Tuning a minibinder against a thioredoxin-like ferredoxin

The starting design is a 64-residue minibinder that rests its N-terminus and its first and third helices against a thioredoxin-like [2Fe-2S] ferredoxin from the Bacteroidota/Chlorobiota group.

Target sequence: MSKKYELPSQVVCMCMGSKCRKYNKDYYKDLKDALKKSHLHHQVEILKTDCTGRCKFAPVVCFQPQNRWLIDFSEKEWQKNIQDLFEIKL

Starting binder: SPSLREMFDAMVENGATSEKEAIEAVKKLMKKQNPGLSDKEVDREFYNGPLFHVAKFIFKKLMQ

Modelled complex:
Amino acid sequence: MSKKYELPSQVVCMCMGSKCRKYNKDYYKDLKDALKKSHLHHQVEILKTDCTGRCKFAPVVCFQPQNRWLIDFSEKEWQKNIQDLFEIKL
Amino acid sequence: SPSLREMFDAMVENGATSEKEAIEAVKKLMKKQNPGLSDKEVDREFYNGPLFHVAKFIFKKLMQ
């Protein structure tokens, strides 16, 4: 089987804990739709995660393998990071 | 941080057949890539960071 060659190259971990979810539920939907429109949804995987102990800094997202953390970020910061990393507009 | 391919290859190289073994393979890779980190620091970084979830995702792909 060649399934081992179908790994995404990047992962976006999006915290869906109660405080983060207030923001990240819409950010998740926006990113998912944008990745599909740009045909990147097989290369970039979104993982919904539990609280990582950073709830006082909500919302929280981490990009892998870059190990880039976004905390307490605005929608503008979200959009800029997505544009910088994936060259897509939200 | 290790790439998704590096994590996958580490799991295969170590013969991981359980989630626990897959996690240990990734922690071993982290130590190799970051030799200045103690075992305790690697554990803290792994379990409190994103790699715990990424490793589980990759292991599920391995076992498909």

Helix 3 lies across the target's strands, meeting Cys13, Glu45, Leu47, Thr49, Cys62, Gln64 and Trp69. Helix 1 covers target Leu7, Pro8 and Val11, while the binder's N-terminus reaches target Gln64 and Pro65. All structures and outcomes here are computed predictions, not laboratory measurements. Each round starts from the best design so far, called the parent.

Round 1 makes G49P in helix 3, where glycine only grazes target Trp69. The predicted effect is neutral, and the parent stays. Proline reaches target Thr52, and binder Asn48 trades its backbone hydrogen bond to target Arg54 for a side-chain one, with no evident net gain.

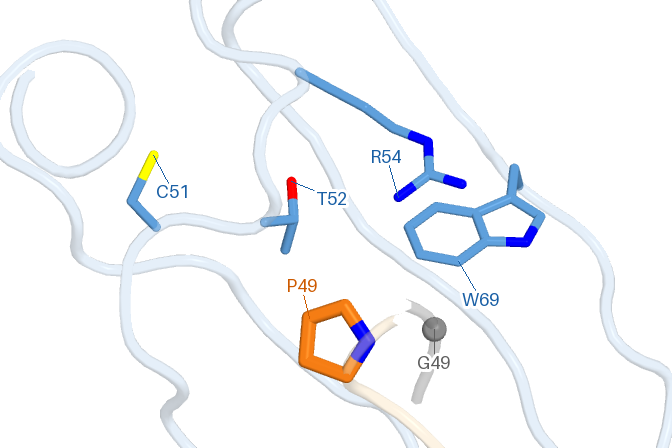
G49P, with the old residue in gray, the new one in orange, and target Thr52, Arg54 and Trp69 in blue. Each close-up shows one of several predicted models, with close polar atoms joined by dashes; some don't hold up in repeat predictions, and the text doesn't count them.

Round 2 tries P50A, replacing a helix 3 proline that sits against target Cys13, Cys62, Gln64 and Trp69. The calculation favors it, and it is kept. Alanine holds only the Trp69 contact, but binder Val54 now meets target Gln64. A smaller residue better suited to a helix may let this segment settle onto the strands.

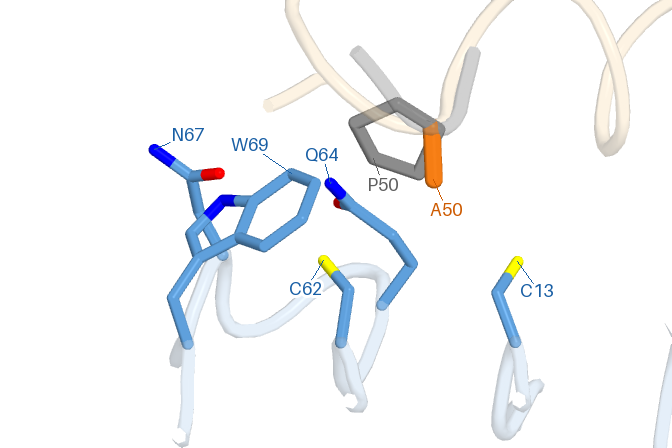
P50A beside target Cys13, Cys62, Gln64 and Trp69.

Round 3 tests F57R, where the helix 3 phenylalanine lies against target Pro8, Glu45 and Leu47. It is strongly disfavored and is dropped. The variant cannot be placed reliably on the target, so its contacts are unknown. A charged group probably substitutes poorly for a ring covering proline and leucine.

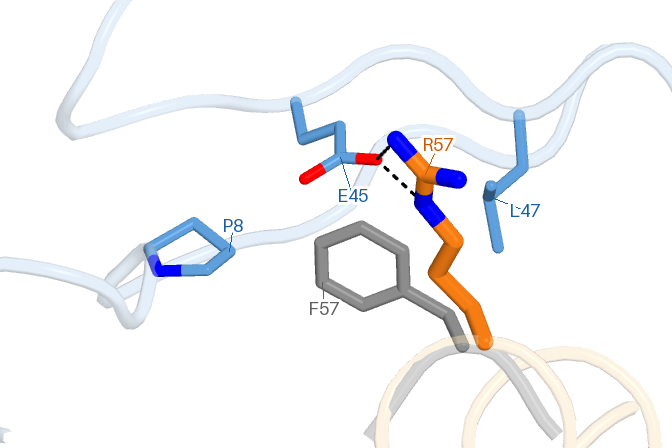
F57R with target Pro8, Glu45 and Leu47.

Round 4 combines P2K in the N-terminal loop with L51K and L62I in helix 3. Leu51 rests on target Gln64, while Pro2 and Leu62 skim target Pro65 and Lys4, respectively. The set underperforms badly in silico. None of the new residues makes a firm contact, and binder Ser1 loses target Gln64 and Pro65. A loosened N-terminus could explain the result, though no single change can be blamed.

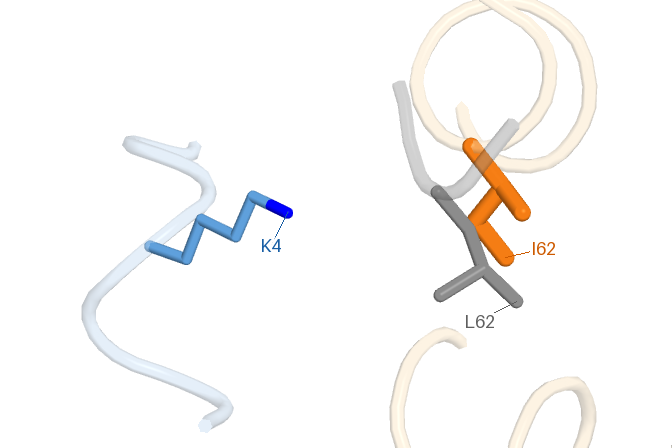
L62I near target Lys4.

Round 5 makes K61R at the end of helix 3, where lysine leans on target Leu7. The calculation shows no preference, so lysine stays. Arginine retains Leu7 and adds a salt bridge to target Glu45 and a hydrogen bond to the backbone of target Glu6. The contacts do not explain why this brings no gain.

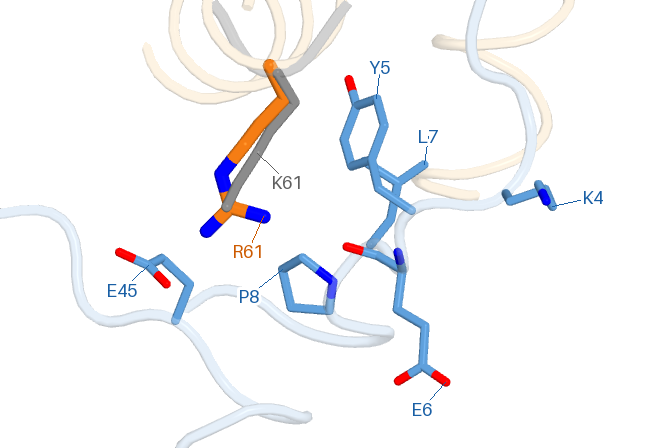
K61R with target Glu6, Leu7 and Glu45.

Round 6 brings N48D, H53L and F57W to helix 3. Asn48 has a backbone hydrogen bond to target Arg54, His53 touches target Thr49, and Phe57 covers target Pro8, Glu45 and Leu47. The predicted effect is strongly negative. All three replacements keep those partners, but binder Ser1 shifts its hydrogen bond from target Gln64 to the Pro65 backbone, and binder Lys61 leaves target Leu7. Tryptophan's bulk might nudge the helix, but the cause is not isolated.

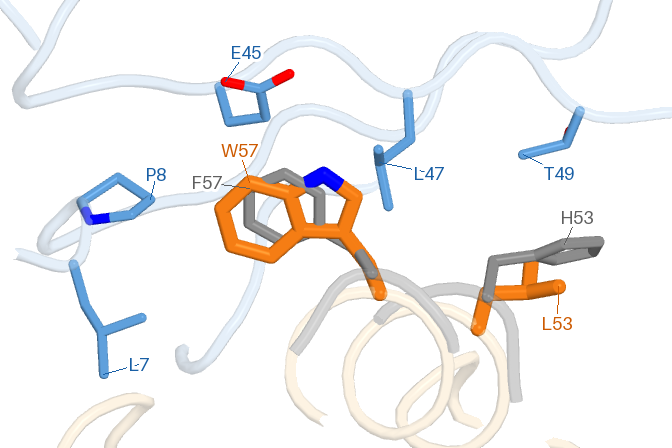
F57W and H53L facing target Pro8, Glu45, Leu47 and Thr49.

Round 7 pairs F8I with K61N. In this parent, Phe8 of helix 1 touches target Lys4, Tyr5 and Leu7, and Lys61 also meets Leu7. The pair is heavily disfavored by the calculation. No dependable binding geometry emerges, perhaps because shortening both side chains removes too much cover from target Leu7.

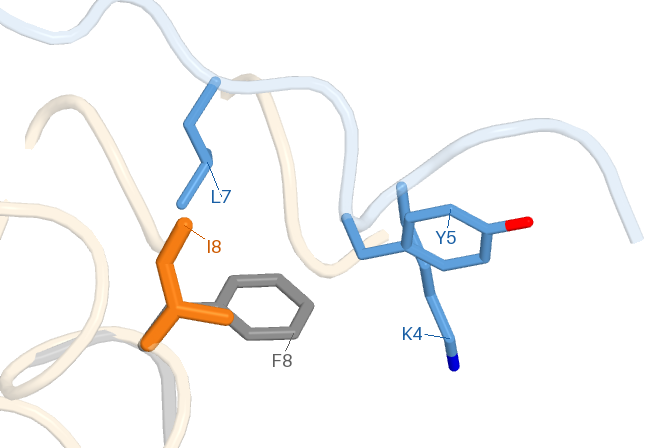
F8I near target Lys4, Tyr5 and Leu7, with the variant overlaid on the parent's pose.

Round 8 joins L4P to K61R. Leu4, at the start of helix 1, contacts target Pro8 and Val11, and Lys61 still rests on target Leu7. The variant outperforms the parent in silico, and both changes carry forward. Pro4 meets target Pro8 and Ser9, Arg61 again bonds to target Glu45 and the Glu6 backbone, and binder Ser1 gains a backbone-to-backbone hydrogen bond with target Pro65. Proline is well tolerated in a helix's first turn and may position the N-terminus. Since K61R alone is neutral, the gain likely needs L4P, alone or with the arginine.

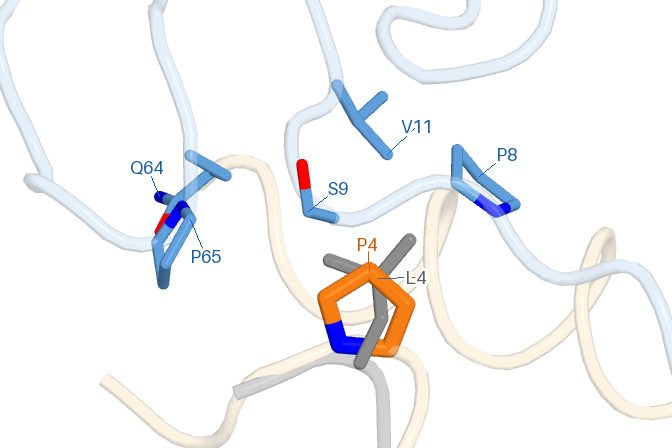
L4P among target Pro8, Ser9, Val11 and Pro65.

Round 9 applies F57R to the new parent, whose ring still covers target Pro8, Glu45 and Leu47. The predicted effect is negative, so phenylalanine stays. Arginine touches Leu47 and forms a salt bridge with Glu45, but gives up Pro8. The charge pair apparently cannot replace the ring's nonpolar fit.

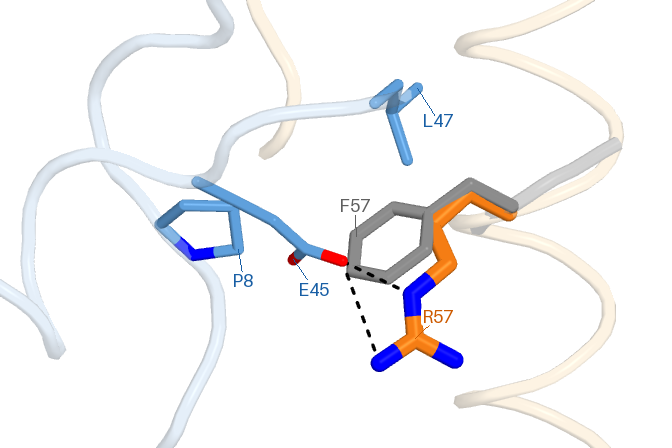
F57R against target Pro8, Glu45 and Leu47.

Round 10 makes P4F, A50P and R61K. Pro4 touches target Pro8 and Ser9, Ala50 by now reaches target Cys13, Cys62, Gln64 and Trp69, and Arg61 holds target Glu6 and Glu45. The calculation strongly disfavors the set. Phe4 lies on target Gln10, Val11, Gln64 and Pro65, while binder Ser1 loses its hold on the latter two, possibly crowded out by the ring. Pro50 misses Cys13 and Lys61 makes neither of arginine's bonds, so any of the changes could contribute.

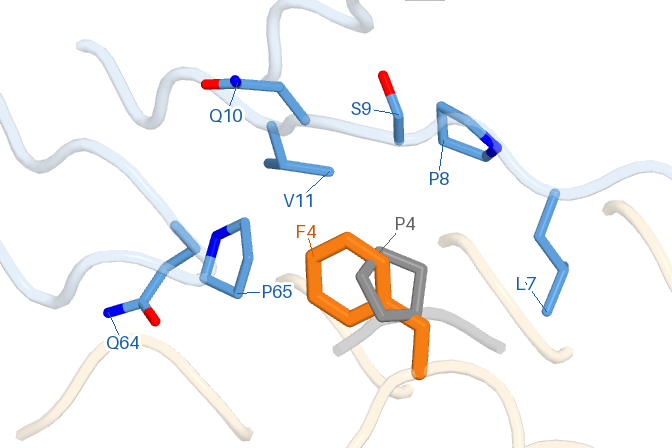
P4F with target Pro8, Gln10, Val11, Gln64 and Pro65.

Round 11 tests R61V, replacing the arginine bonded to target Glu45 and the Glu6 backbone. It underperforms by a wide margin in silico. Valine touches target Tyr5 but cannot make either bond, and binder Ser1 and Arg5 also lose hydrogen bonds to the target backbone. This parent seems to need a long, positive side chain here.

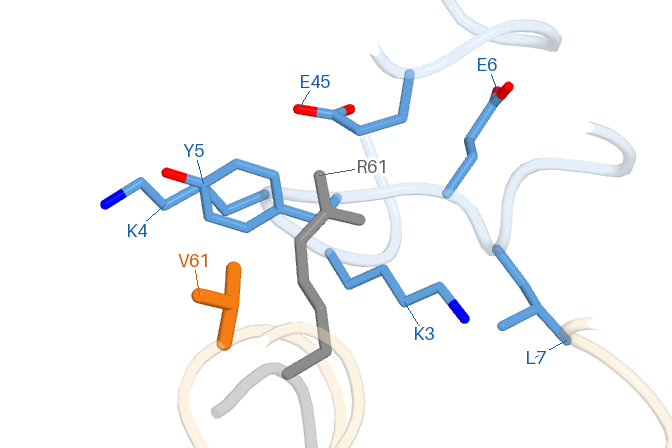
R61V near target Tyr5, Glu6 and Glu45.

Round 12 tries F8W, where phenylalanine now rests on target Leu7. The predicted effect is about nil, and the change is not kept. Tryptophan adds target Tyr5, but binder Arg5 loses its hydrogen bond to that residue's backbone, so gain and loss may cancel.

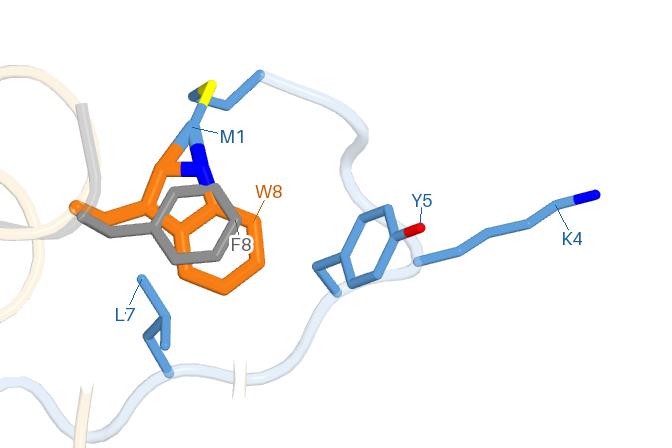
F8W beside target Lys4, Tyr5 and Leu7.

Round 13 combines S1N, G49P and Q64E. Ser1 hydrogen-bonds to target Gln64 and Pro65, Gly49 brushes target Arg54 and Trp69, and the binder's own C-terminal Gln64 hardly reaches target Lys3 and Lys4. The set is favored by the calculation and becomes the parent. Asn1 keeps serine's bonds and adds one to target Asn67, Pro49 meets target Thr52, and Glu64 remains peripheral. Asparagine's longer reach is a plausible cause, given that G49P is neutral in an earlier parent, but it is not tested alone.

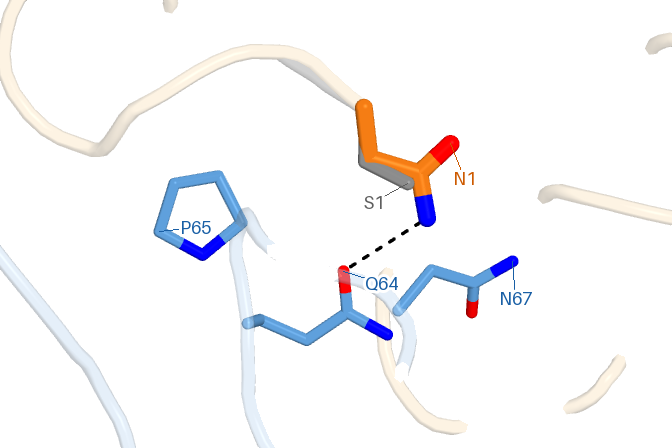
S1N with target Gln64, Pro65 and Asn67.

Round 14 makes P2I, P49S and H53E. Pro2 grazes target Pro65, Pro49 rests on target Thr52, and His53 on target Thr49. The variant underperforms in silico. Ile2 stays marginal and Glu53 keeps Thr49, but Ser49 leaves Thr52, and binder Asn1 loses its bonds to target Gln64 and Asn67. Either loss could account for the decline.

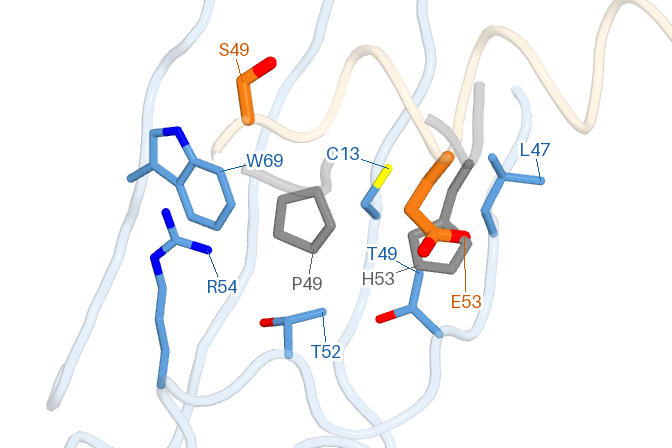
H53E and P49S near target Thr49, Thr52 and Trp69.

Round 15 tests S3T in the N-terminal loop, where serine touches target Pro65. The predicted effect is positive, and threonine is kept. It has the same partner, while binder Asn48 loses a hydrogen bond to target Arg54, so the contacts offer no explanation. The branched side chain may steady the loop or fit the proline ring more closely.

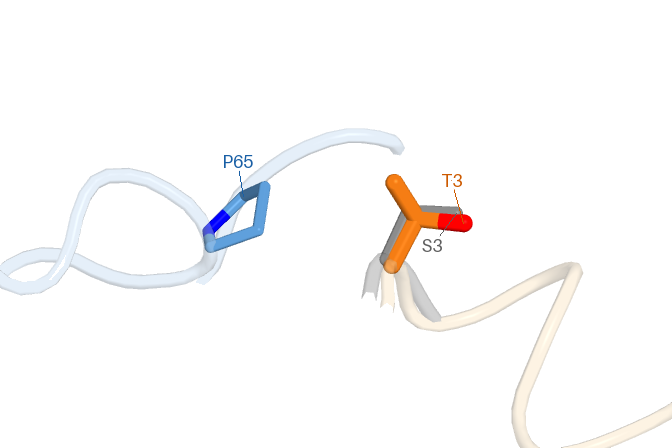
S3T next to target Pro65.

Round 16 tries P49F, replacing the proline against target Thr52. It is strongly disfavored by the calculation. Phenylalanine also touches Thr52, so the contacts leave this unexplained. As glycine and proline fare alike in round 1, size may be the problem.

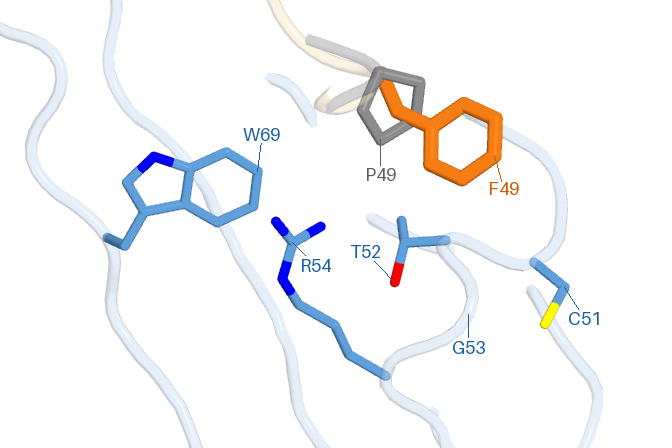
P49F beside target Thr52, Arg54 and Trp69.

Round 17 makes R61A, where arginine now lies along target Lys3 and Lys4 as well as bonding to target Glu6 and Glu45. The predicted effect is large and negative. Alanine loses all of these and merely skims target Leu7, which again suggests that arginine's reach and charge matter.

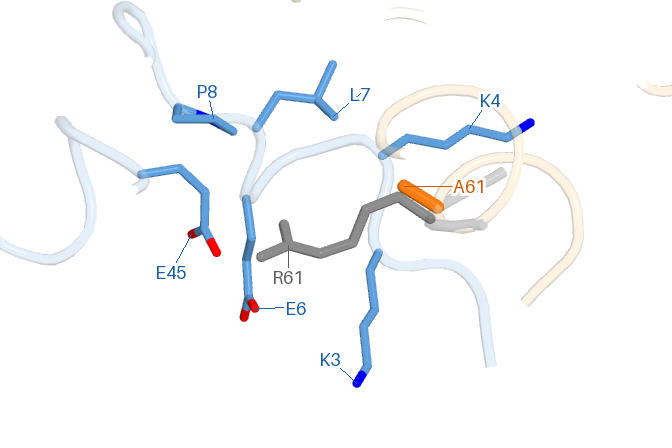
R61A with target Lys3, Lys4, Glu6, Leu7 and Glu45.

The best design is the one from round 15, carrying S1N, S3T, L4P, G49P, P50A, K61R and Q64E. It far outperforms the start in silico, and its interface is predicted with confidence.

Final binder: NPTPREMFDAMVENGATSEKEAIEAVKKLMKKQNPGLSDKEVDREFYNPALFHVAKFIFKRLME

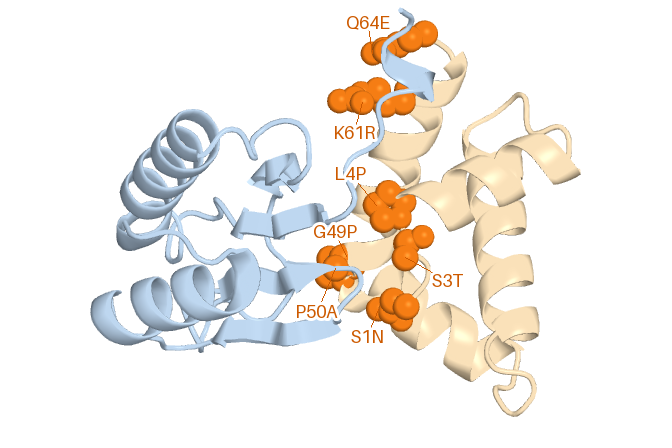
The final complex, with the target in pale blue, the binder in pale orange and side chains that differ from the start as orange spheres.

The predictions favor a binder with a nonpolar center and polar anchors on either side. In helix 3, that means Phe57 over target Pro8, Glu45 and Leu47, Val54 against target Val11 and Gln64, a small Ala50 by target Cys62, Gln64 and Trp69, and a compact residue at 49. One anchor is binder Arg61, reaching target Glu45 and the Glu6 backbone, which is neutral when first introduced but costly to shorten in later parents. The other is the N-terminus, where Asn1 bonds to target Gln64, Pro65 and Asn67, backed by Thr3 and Pro4. At binder position 8, either phenylalanine or tryptophan serves against target Leu7.

The predictions argue against arginine at 57, a bulky ring at 49, and short nonpolar residues at 61. Combinations that break the hydrogen bond between binder residue 1 and target Gln64 also fare poorly. An added salt bridge is not enough by itself, least of all when it costs a well-placed aromatic ring.